# Design review: a minibinder for cysteine methyltransferase

The target was cysteine methyltransferase from the FCB group, possibly a single domain of it.

Target sequence: MNRTHHPSELFEEVLLAIESIPEGCVATYGQIAGIVGTGPRQVAQALRSCPDGRSVPWFRVINSAGKVSEHLSKDRQRELLEQEGIGLENDRVDLEVYGWSEDGE

Starting binder: SKYAEEIAELLLAPGEDYENFAAALDVRALKKYYRENGLPLTREDAEAFGRFLMSLGDEEVEAPPEEIVRKFEEYLAQ

Predicted structure:
């Protein structure tokens, strides 16, 4: 077994993009996919495969409808978003208010 | 695309001891399906699977890997 695991370049780039989401913002799976040049499913798979020892702001990634994932710890995701001041209504985040923009909004 | 090629290389590589890669569940599911059905996993199929995965959209974000394999078979049959 190698000293470091050999993560795919795709996996590492997805996690790095997610780590760039600012506190208080959210991004969609499709938005992260567009930054990397991959698809939304690969973004979701990277989060599911991420080792527990790597701290990524997984909770800042949501679907294009603004809804938190039912396959990730939904209650914990809501709690973490609310701790950053992100309001939810019916498990949905207002992407117009909290969506990540490279233009600083 | 280089990501489609990366996925194809994972499919063609021996073993499954990679950790934390974005296509791991789908790669394992396709390898299992080919093995269980006695199908050769050719480079052509591996490359096609990589392209197929890159073409999927929001509706497949949470689909189980077995559904992805079934959709791939339909994709190849076109």
């Amino acid at each position: 077994m190698n000293r470091t695991h050999h993560p795919s370049e795709l996996f590492e780039e997805v996690l790095l993009a997610i780590e760039s989401i600012p506190e208080g913002c959210v991004a969609t799976y499709g938005q992260i996919a567009g930054i990397v040049g991959t698809g939304p499913r690969q973004v979701a798979q990277a989060l599911r495969s991420c080792p527990d020892g790597r701290s990524v702001p997984w909770f800042r990634v949501i679907n294009s409808a603004g809804k938190v994932s039912e396959h990730l710890s939904k209650d914990r995701q809501r709690e973490l978003l609310e701790q950053e001041g992100i309001g939810l209504e019916n498990d949905r985040v207002d992407l117009e208010v909290y969506g990540w923009s490279e233009d600083g909004e | 695309s280089k990501y489609a090629e990366e996925i194809a290389e994972l499919l063609l590589a021996p073993g499954e001891d990679y950790e934390n890669f974005a296509a791991a569940l789908d790669v394992r599911a396709l390898k299992k399906y080919y093995r269980e059905n006695g199908l050769p996993l050719t480079r052509e199929d591996a490359e096609a699977f990589g392209r197929f995965l890159m073409s999927l959209g929001d509706e497949e974000v949470e689909a189980p890997p077995e559904e992805i394999v079934r959709k791939f078979e339909e994709y190849l049959a076109q």

All structures and binding changes here were predicted by computation, not measured.

## Round 1: Y3L/G57S/E62D

With Y3L/G57S/E62D applied, binding was predicted to weaken, so the starting design stayed. In the binder's first helix, Tyr3 had packed against target Leu10, Val36, Gly37 and Thr38 and hydrogen-bonded to Glu13. Leucine, smaller and without a hydroxyl, kept only Leu10 and Thr38, a plausible cost. In the binder's later loop, Ser57 made no lasting contact, and Asp62 traded a hydrogen bond to target Ser69 for a salt bridge to Arg48.

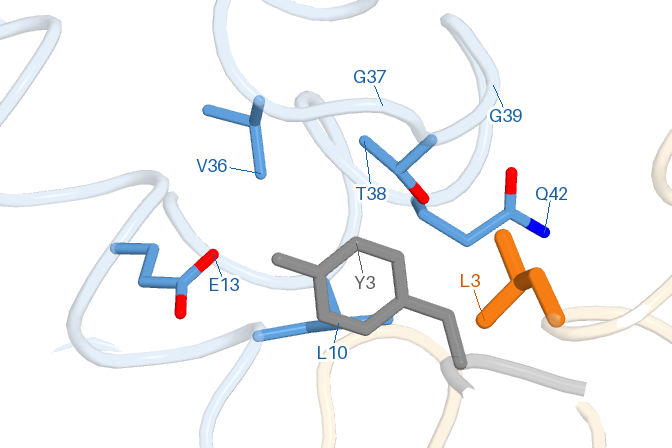
Y3L near target Leu10, Glu13 and Thr38, with the old side chain gray, the new one orange and target residues blue. In every panel, a dashed line is a polar contact in that particular model; the description keeps to bonds found in a majority of the models.

## Round 2: D17V/V61L/A63L

Our calculations indicated that D17V/V61L/A63L favored complex formation, and it became the best design so far. All three edits sat in loops. Binder Leu61 kept valine's packing on target Tyr29 and Pro40, reached Ala44, and added a backbone hydrogen bond to Arg48. Binder Leu63 preserved a backbone bond to target Arg41, while Val17 made no steady contact. Leucine's longer reach at 61 was the likeliest benefit, though it was not isolated.

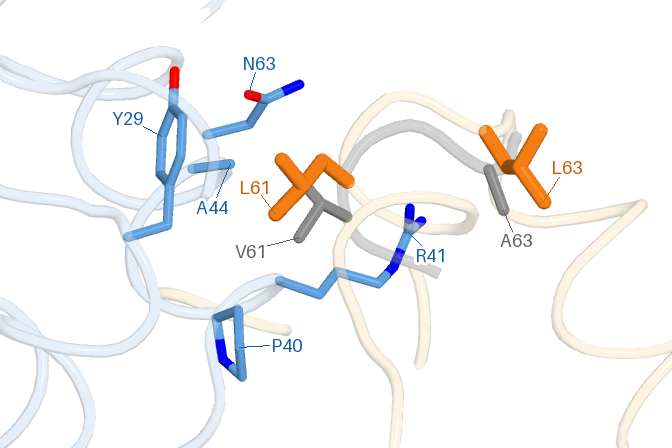
V61L and A63L near target Tyr29, Pro40, Arg41 and Ala44.

## Round 3: A13M/D58H

Under A13M/D58H, predicted binding was far worse. No reliable complex emerged. Binder Ala13 had made no steady contact, but Asp58, in a loop, had packed against target Asn63 and hydrogen-bonded to Ser64, including its backbone. A bulkier histidine may have been unable to replace that compact acceptor.

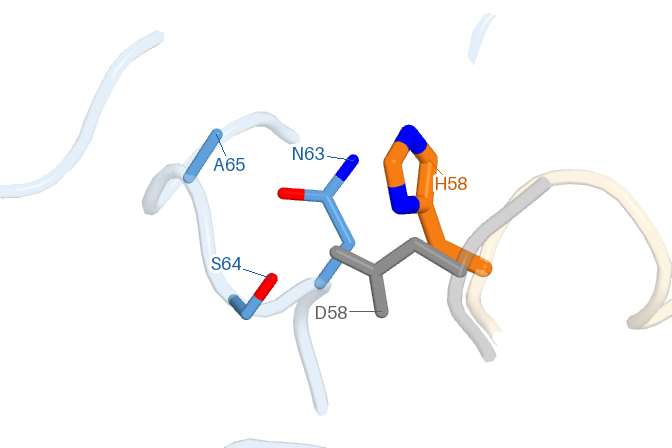
D58H near target Asn63, Ser64 and Ala65.

## Round 4: K2Y

Introduced into the best design so far, K2Y produced a loss in predicted binding. Binder Lys2 had formed salt bridges from the first helix to target Glu9 and Glu13. Neutral tyrosine found no lasting partner, suggesting that this acidic patch rewarded a positive charge.

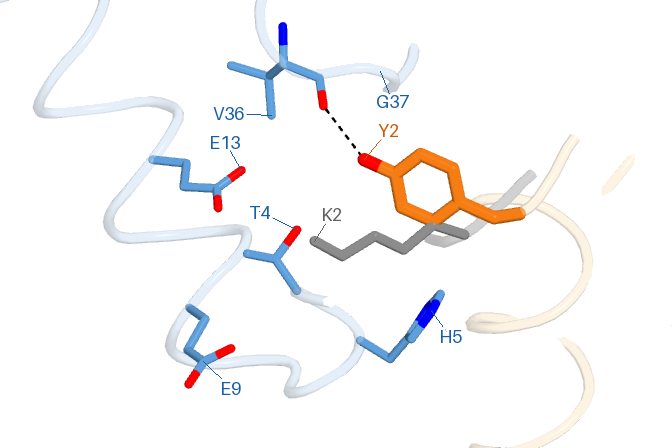
K2Y near target Glu9 and Glu13.

## Round 5: K2R/L53Q/D58V

In the model, K2R/L53Q/D58V rendered the binder far less sticky toward the target. Its placement was too uncertain to read contacts from. Binder Arg2 preserved a positive charge, and Leu53 in the third helix had only grazed target Gln42. Suspicion fell mainly on binder Val58, whose side chain could not hydrogen-bond to target Ser64.

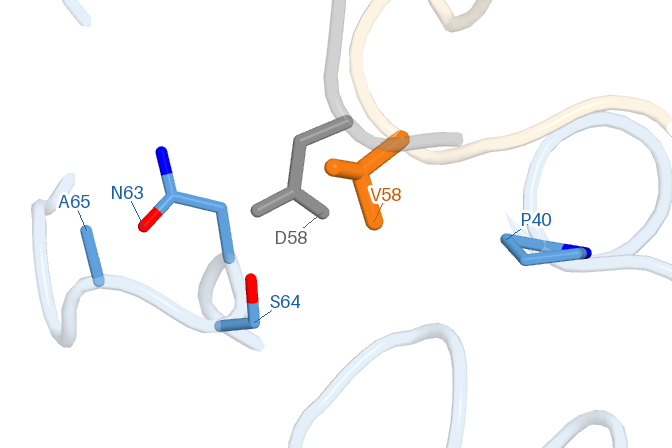
D58V near target Asn63, Ser64 and Ala65.

## Round 6: Y3F/A22P/L61V

Against the best design so far, Y3F/A22P/L61V was predicted to leave binding about the same, and it was not kept. Binder Phe3 still packed against target Leu10 but lacked the hydroxyl for Glu13. Binder Val61 retained only target Pro40, while Pro22, in a loop, gained target Phe11 and lost Ala46. Gains and losses may have cancelled.

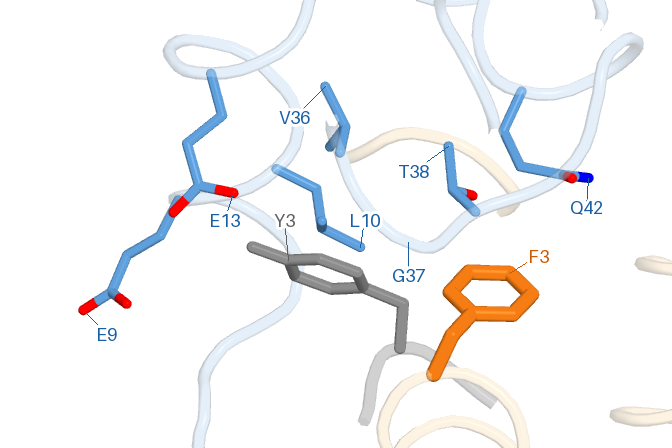
Y3F near target Leu10, Glu13, Thr38 and Gln42.

## Round 7: P14T/N20D/M54K

With P14T/N20D/M54K applied, binding was expected to weaken sharply. The binder shifted, and its Lys2 and Tyr3 lost their bonds to target Glu13. Its Met54 had packed from the third helix against target Thr38 and Gln42; lysine merely brushed the target from Gly37 to Pro40, perhaps because a charge suited that packing site poorly. Binder loop positions 14 and 20 made little or no contact before or after.

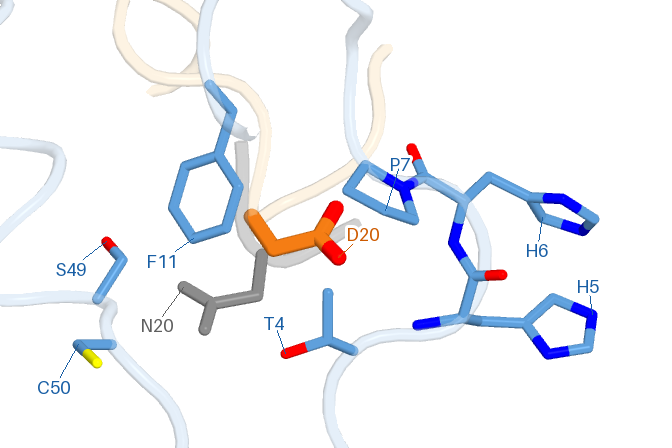
N20D near target His5 and Phe11.

## Round 8: A22P

Our calculations indicated that A22P favored complex formation, and it was carried forward. Binder Pro22 kept alanine's contacts with target Leu10, Gln42 and Ala46 and added Phe11. The ring probably filled this largely nonpolar site better and may have stiffened the loop. This also suggested that Y3F and L61V together had masked a gain in round 6.

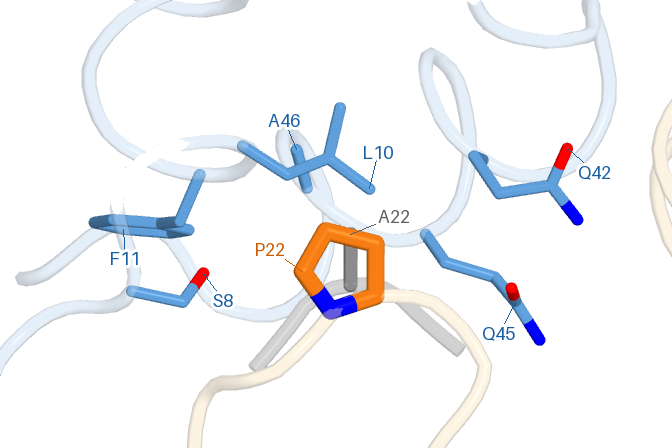
A22P near target Leu10, Phe11, Gln42 and Ala46.

## Round 9: E6M

Under E6M, predicted binding was worse. Binder Glu6, in the first helix, had no steady contact by this stage, whereas methionine packed against target Pro7 and Leu10. However, binder Ser1 lost its hydrogen bond to the target's Gly37 backbone, Tyr3 its bond to target Glu13, and Pro22 its packing on target Ala46. These losses may have outweighed the new packing.

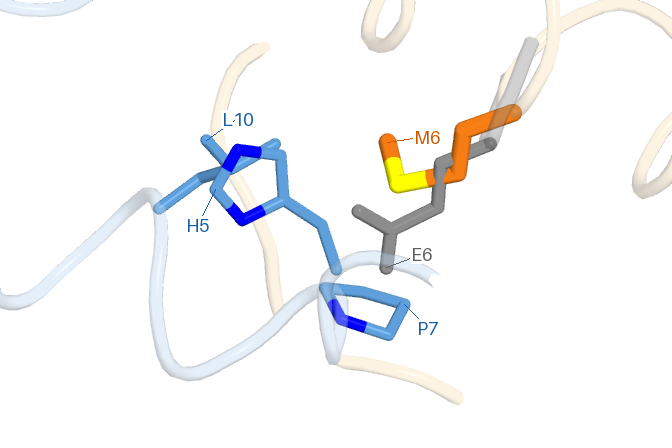
E6M near target His5, Pro7 and Leu10.

## Round 10: P22I

Introduced into the best design so far, P22I produced a large loss in predicted binding. Binder Ile22 still touched target Leu10, Phe11 and Gln42, losing only Ala46. That hardly explained so large a drop; proline's compact shape or backbone restraint may have mattered more than hydrophobicity.

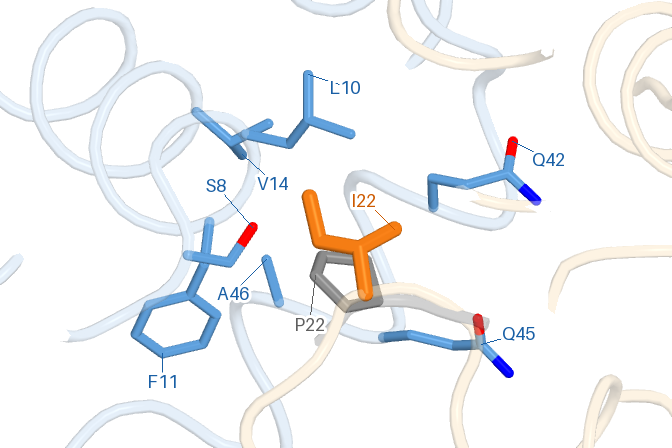
P22I near target Leu10, Phe11, Gln42 and Ala46.

## Round 11: E6M/E60D

E6M/E60D rendered the modelled binder less sticky toward the target. Binder Met6 again packed against target Pro7 and Leu10, with the same losses as in round 9. In the loop, binder Asp60 kept glutamate's hydrogen bond to target Arg41, as expected of a bond made through the backbone.

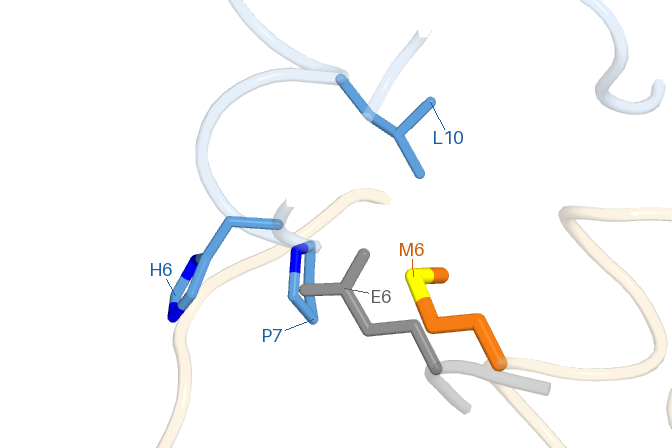
E6M near target His6, Pro7 and Leu10.

## Round 12: E6M/L10I/E60D

Against the best design so far, E6M/L10I/E60D was predicted to give a poorer binder. Binder Ile10, in the first helix, reached target Pro7, which leucine had not steadily touched, and Met6 lay against target His6 and Pro7. Binder Asp60 held its backbone bond, but the extra packing did not restore the contacts lost at binder Ser1, Tyr3 and Pro22.

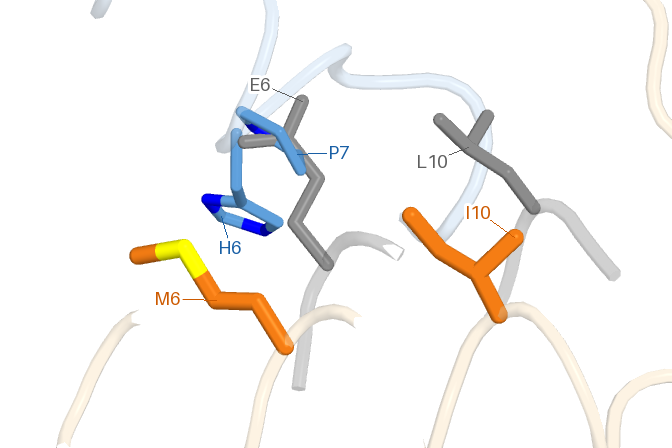
E6M and L10I near target His6 and Pro7.

## Round 13: N20K

With N20K applied, binding was predicted to weaken. Binder Asn20 had lightly touched target Ser8 and Phe11, and lysine only grazed Ser8. The same contacts at binder Ser1, Tyr3 and Pro22 disappeared, so the cost may have been indirect.

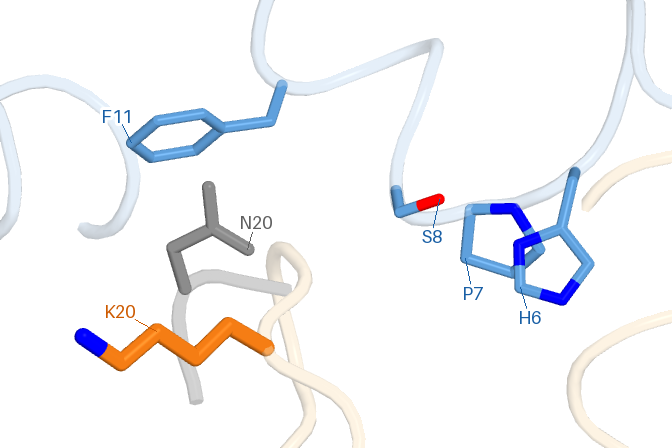
N20K near target Ser8 and Phe11.

## Round 14: D58Q

Our calculations indicated that D58Q strongly disfavored complex formation. As with histidine and valine here, no dependable binding arrangement was found, and this time the edit stood alone. Glutamine can hydrogen-bond but is longer and neutral, so the site at target Asn63 and Ser64 appeared to need aspartate's short reach, its charge, or both.

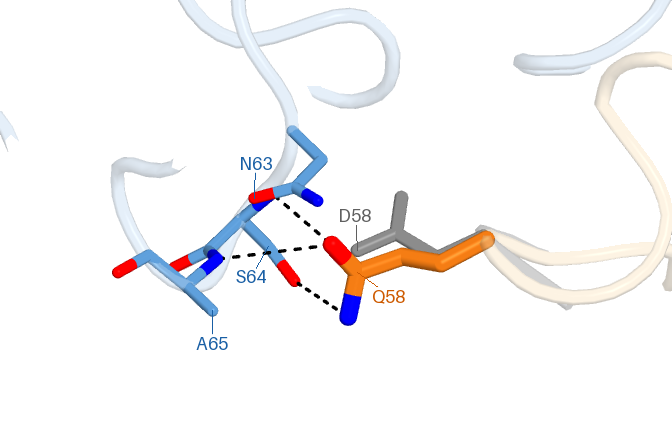
D58Q near target Asn63, Ser64 and Ala65.

## Round 15: Y3E/E16Y/L63I

Under Y3E/E16Y/L63I, predicted binding was far worse. Binder Glu3 still touched target Leu10 but lost tyrosine's hydrogen bond to Glu13, whose negative charge may have repelled it. Binder position 16 stayed clear of the target, and Ile63 kept the backbone bond to target Arg41. Position 3 was thus the likeliest cause, though not isolated.

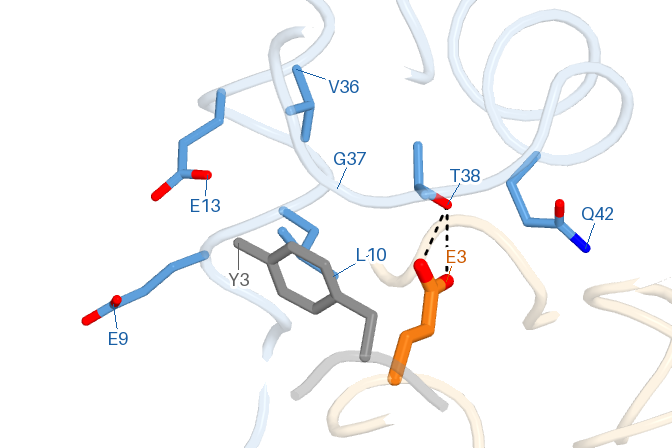
Y3E near target Glu9, Leu10 and Glu13.

## Round 16: S1A/L56E/L61V

Introduced into the best design so far, S1A/L56E/L61V produced a large loss in predicted binding. Binder Ala1, lacking a hydroxyl, lost the bond to target Gly37, and Glu56 only skimmed target Pro40, much as leucine had. Binder Val61 packed against target Tyr29, Pro40, Arg41 and Ala44, its backbone bond moving from Arg48 to Arg41. These modest changes left the size of the drop unexplained.

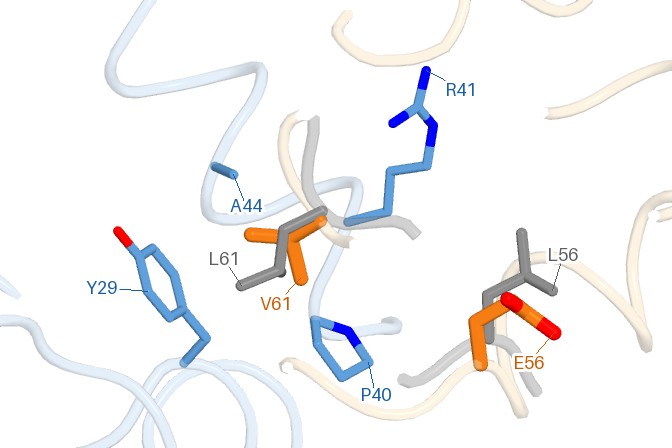
L61V and L56E near target Tyr29, Pro40, Arg41 and Ala44.

## Round 17: P65M

P65M rendered the binder less sticky toward the target in the model. In the binder's fourth helix, both proline and methionine only grazed target Arg41. Distant contacts at binder Ser1, Tyr3 and Pro22 were lost again, hinting that proline helped set the binder's shape.

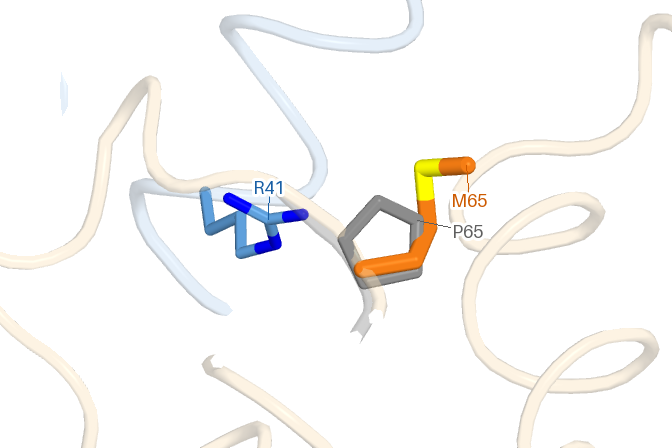
P65M near target Arg41.

## Round 18: Y18R

Against the best design so far, Y18R was predicted to give a poorer binder. Binder Tyr18 had packed from its loop against target Arg3. Arginine made no steady contact, possibly because like charges repelled. Hydrogen bonds from binder Ser1, Tyr3 and Asp26 were also lost.

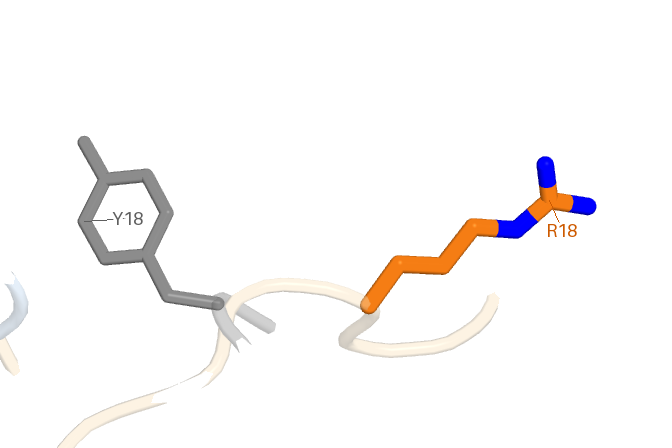
Y18R with the old binder laid onto the new pose, and no target residue close enough to be drawn.

## Round 19: E6M/L25S

With E6M/L25S applied, binding was predicted to strengthen, and both edits were kept. Binder Met6 packed against target Pro7, and Lys2 gained packing on target His5, this time without the losses at binder Ser1, Tyr3 and Pro22. In the binder's second helix, Ser25 brushed target Gln45, where leucine had no steady contact. Since E6M alone had fared worse, the smaller serine may have let the binder settle enough to benefit from methionine, but L25S was never tried alone.

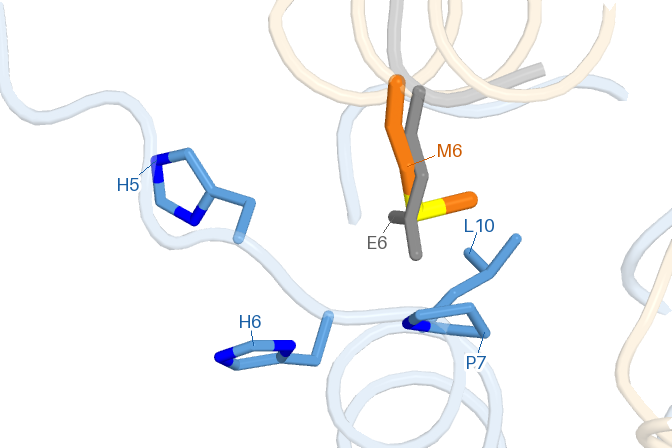
E6M near target His5, His6, Pro7 and Leu10.

## The resulting design

The best design overall carried E6M/D17V/A22P/L25S/V61L/A63L. It was predicted to bind far better than the start, with a confidently modelled interface.

Final binder: SKYAEMIAELLLAPGEVYENFPAASDVRALKKYYRENGLPLTREDAEAFGRFLMSLGDEELELPPEEIVRKFEEYLAQ

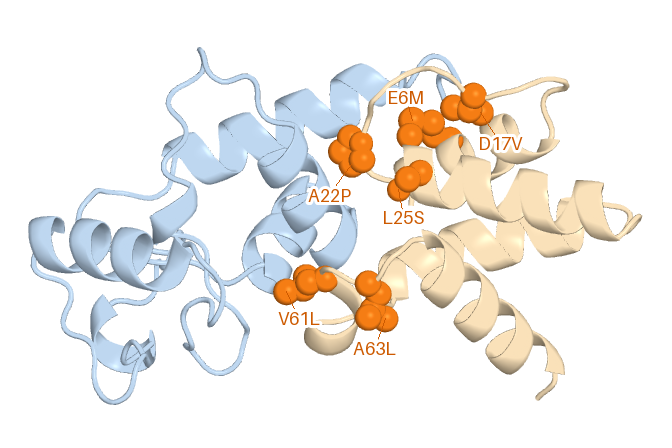
The whole final complex, with the target pale blue, the binder pale orange and side chains that differ from the start as orange spheres.

## What the target wanted

The predictions most clearly favored two binder residues: a short, acidic Asp58 at target Asn63 and Ser64, and a compact Pro22 against target Leu10, Phe11, Gln42 and Ala46. They also favored a positive Lys2 near target Glu13 and an aromatic Tyr18. With less certainty, they favored the hydroxyls of binder Ser1 and Tyr3, for target Gly37 and Glu13 respectively.

Nonpolar packing came from binder Met54 on target Thr38 and Gln42, and from Leu61 on target Tyr29, Pro40 and Ala44. Target Arg41 was held by a salt bridge from binder Asp26, backbone bonds from Glu60 and Leu63, and packing from Ile68. Binder Met6 helped only alongside Ser25.

The predictions argued against replacing binder Asp58, Pro22 or Pro65, putting lysine at 20 or arginine at 18, and, more tentatively, placing an acid at 3 or lysine at 54. Added packing was not favored when the hydrogen bonds at the binder's N-terminus were lost with it.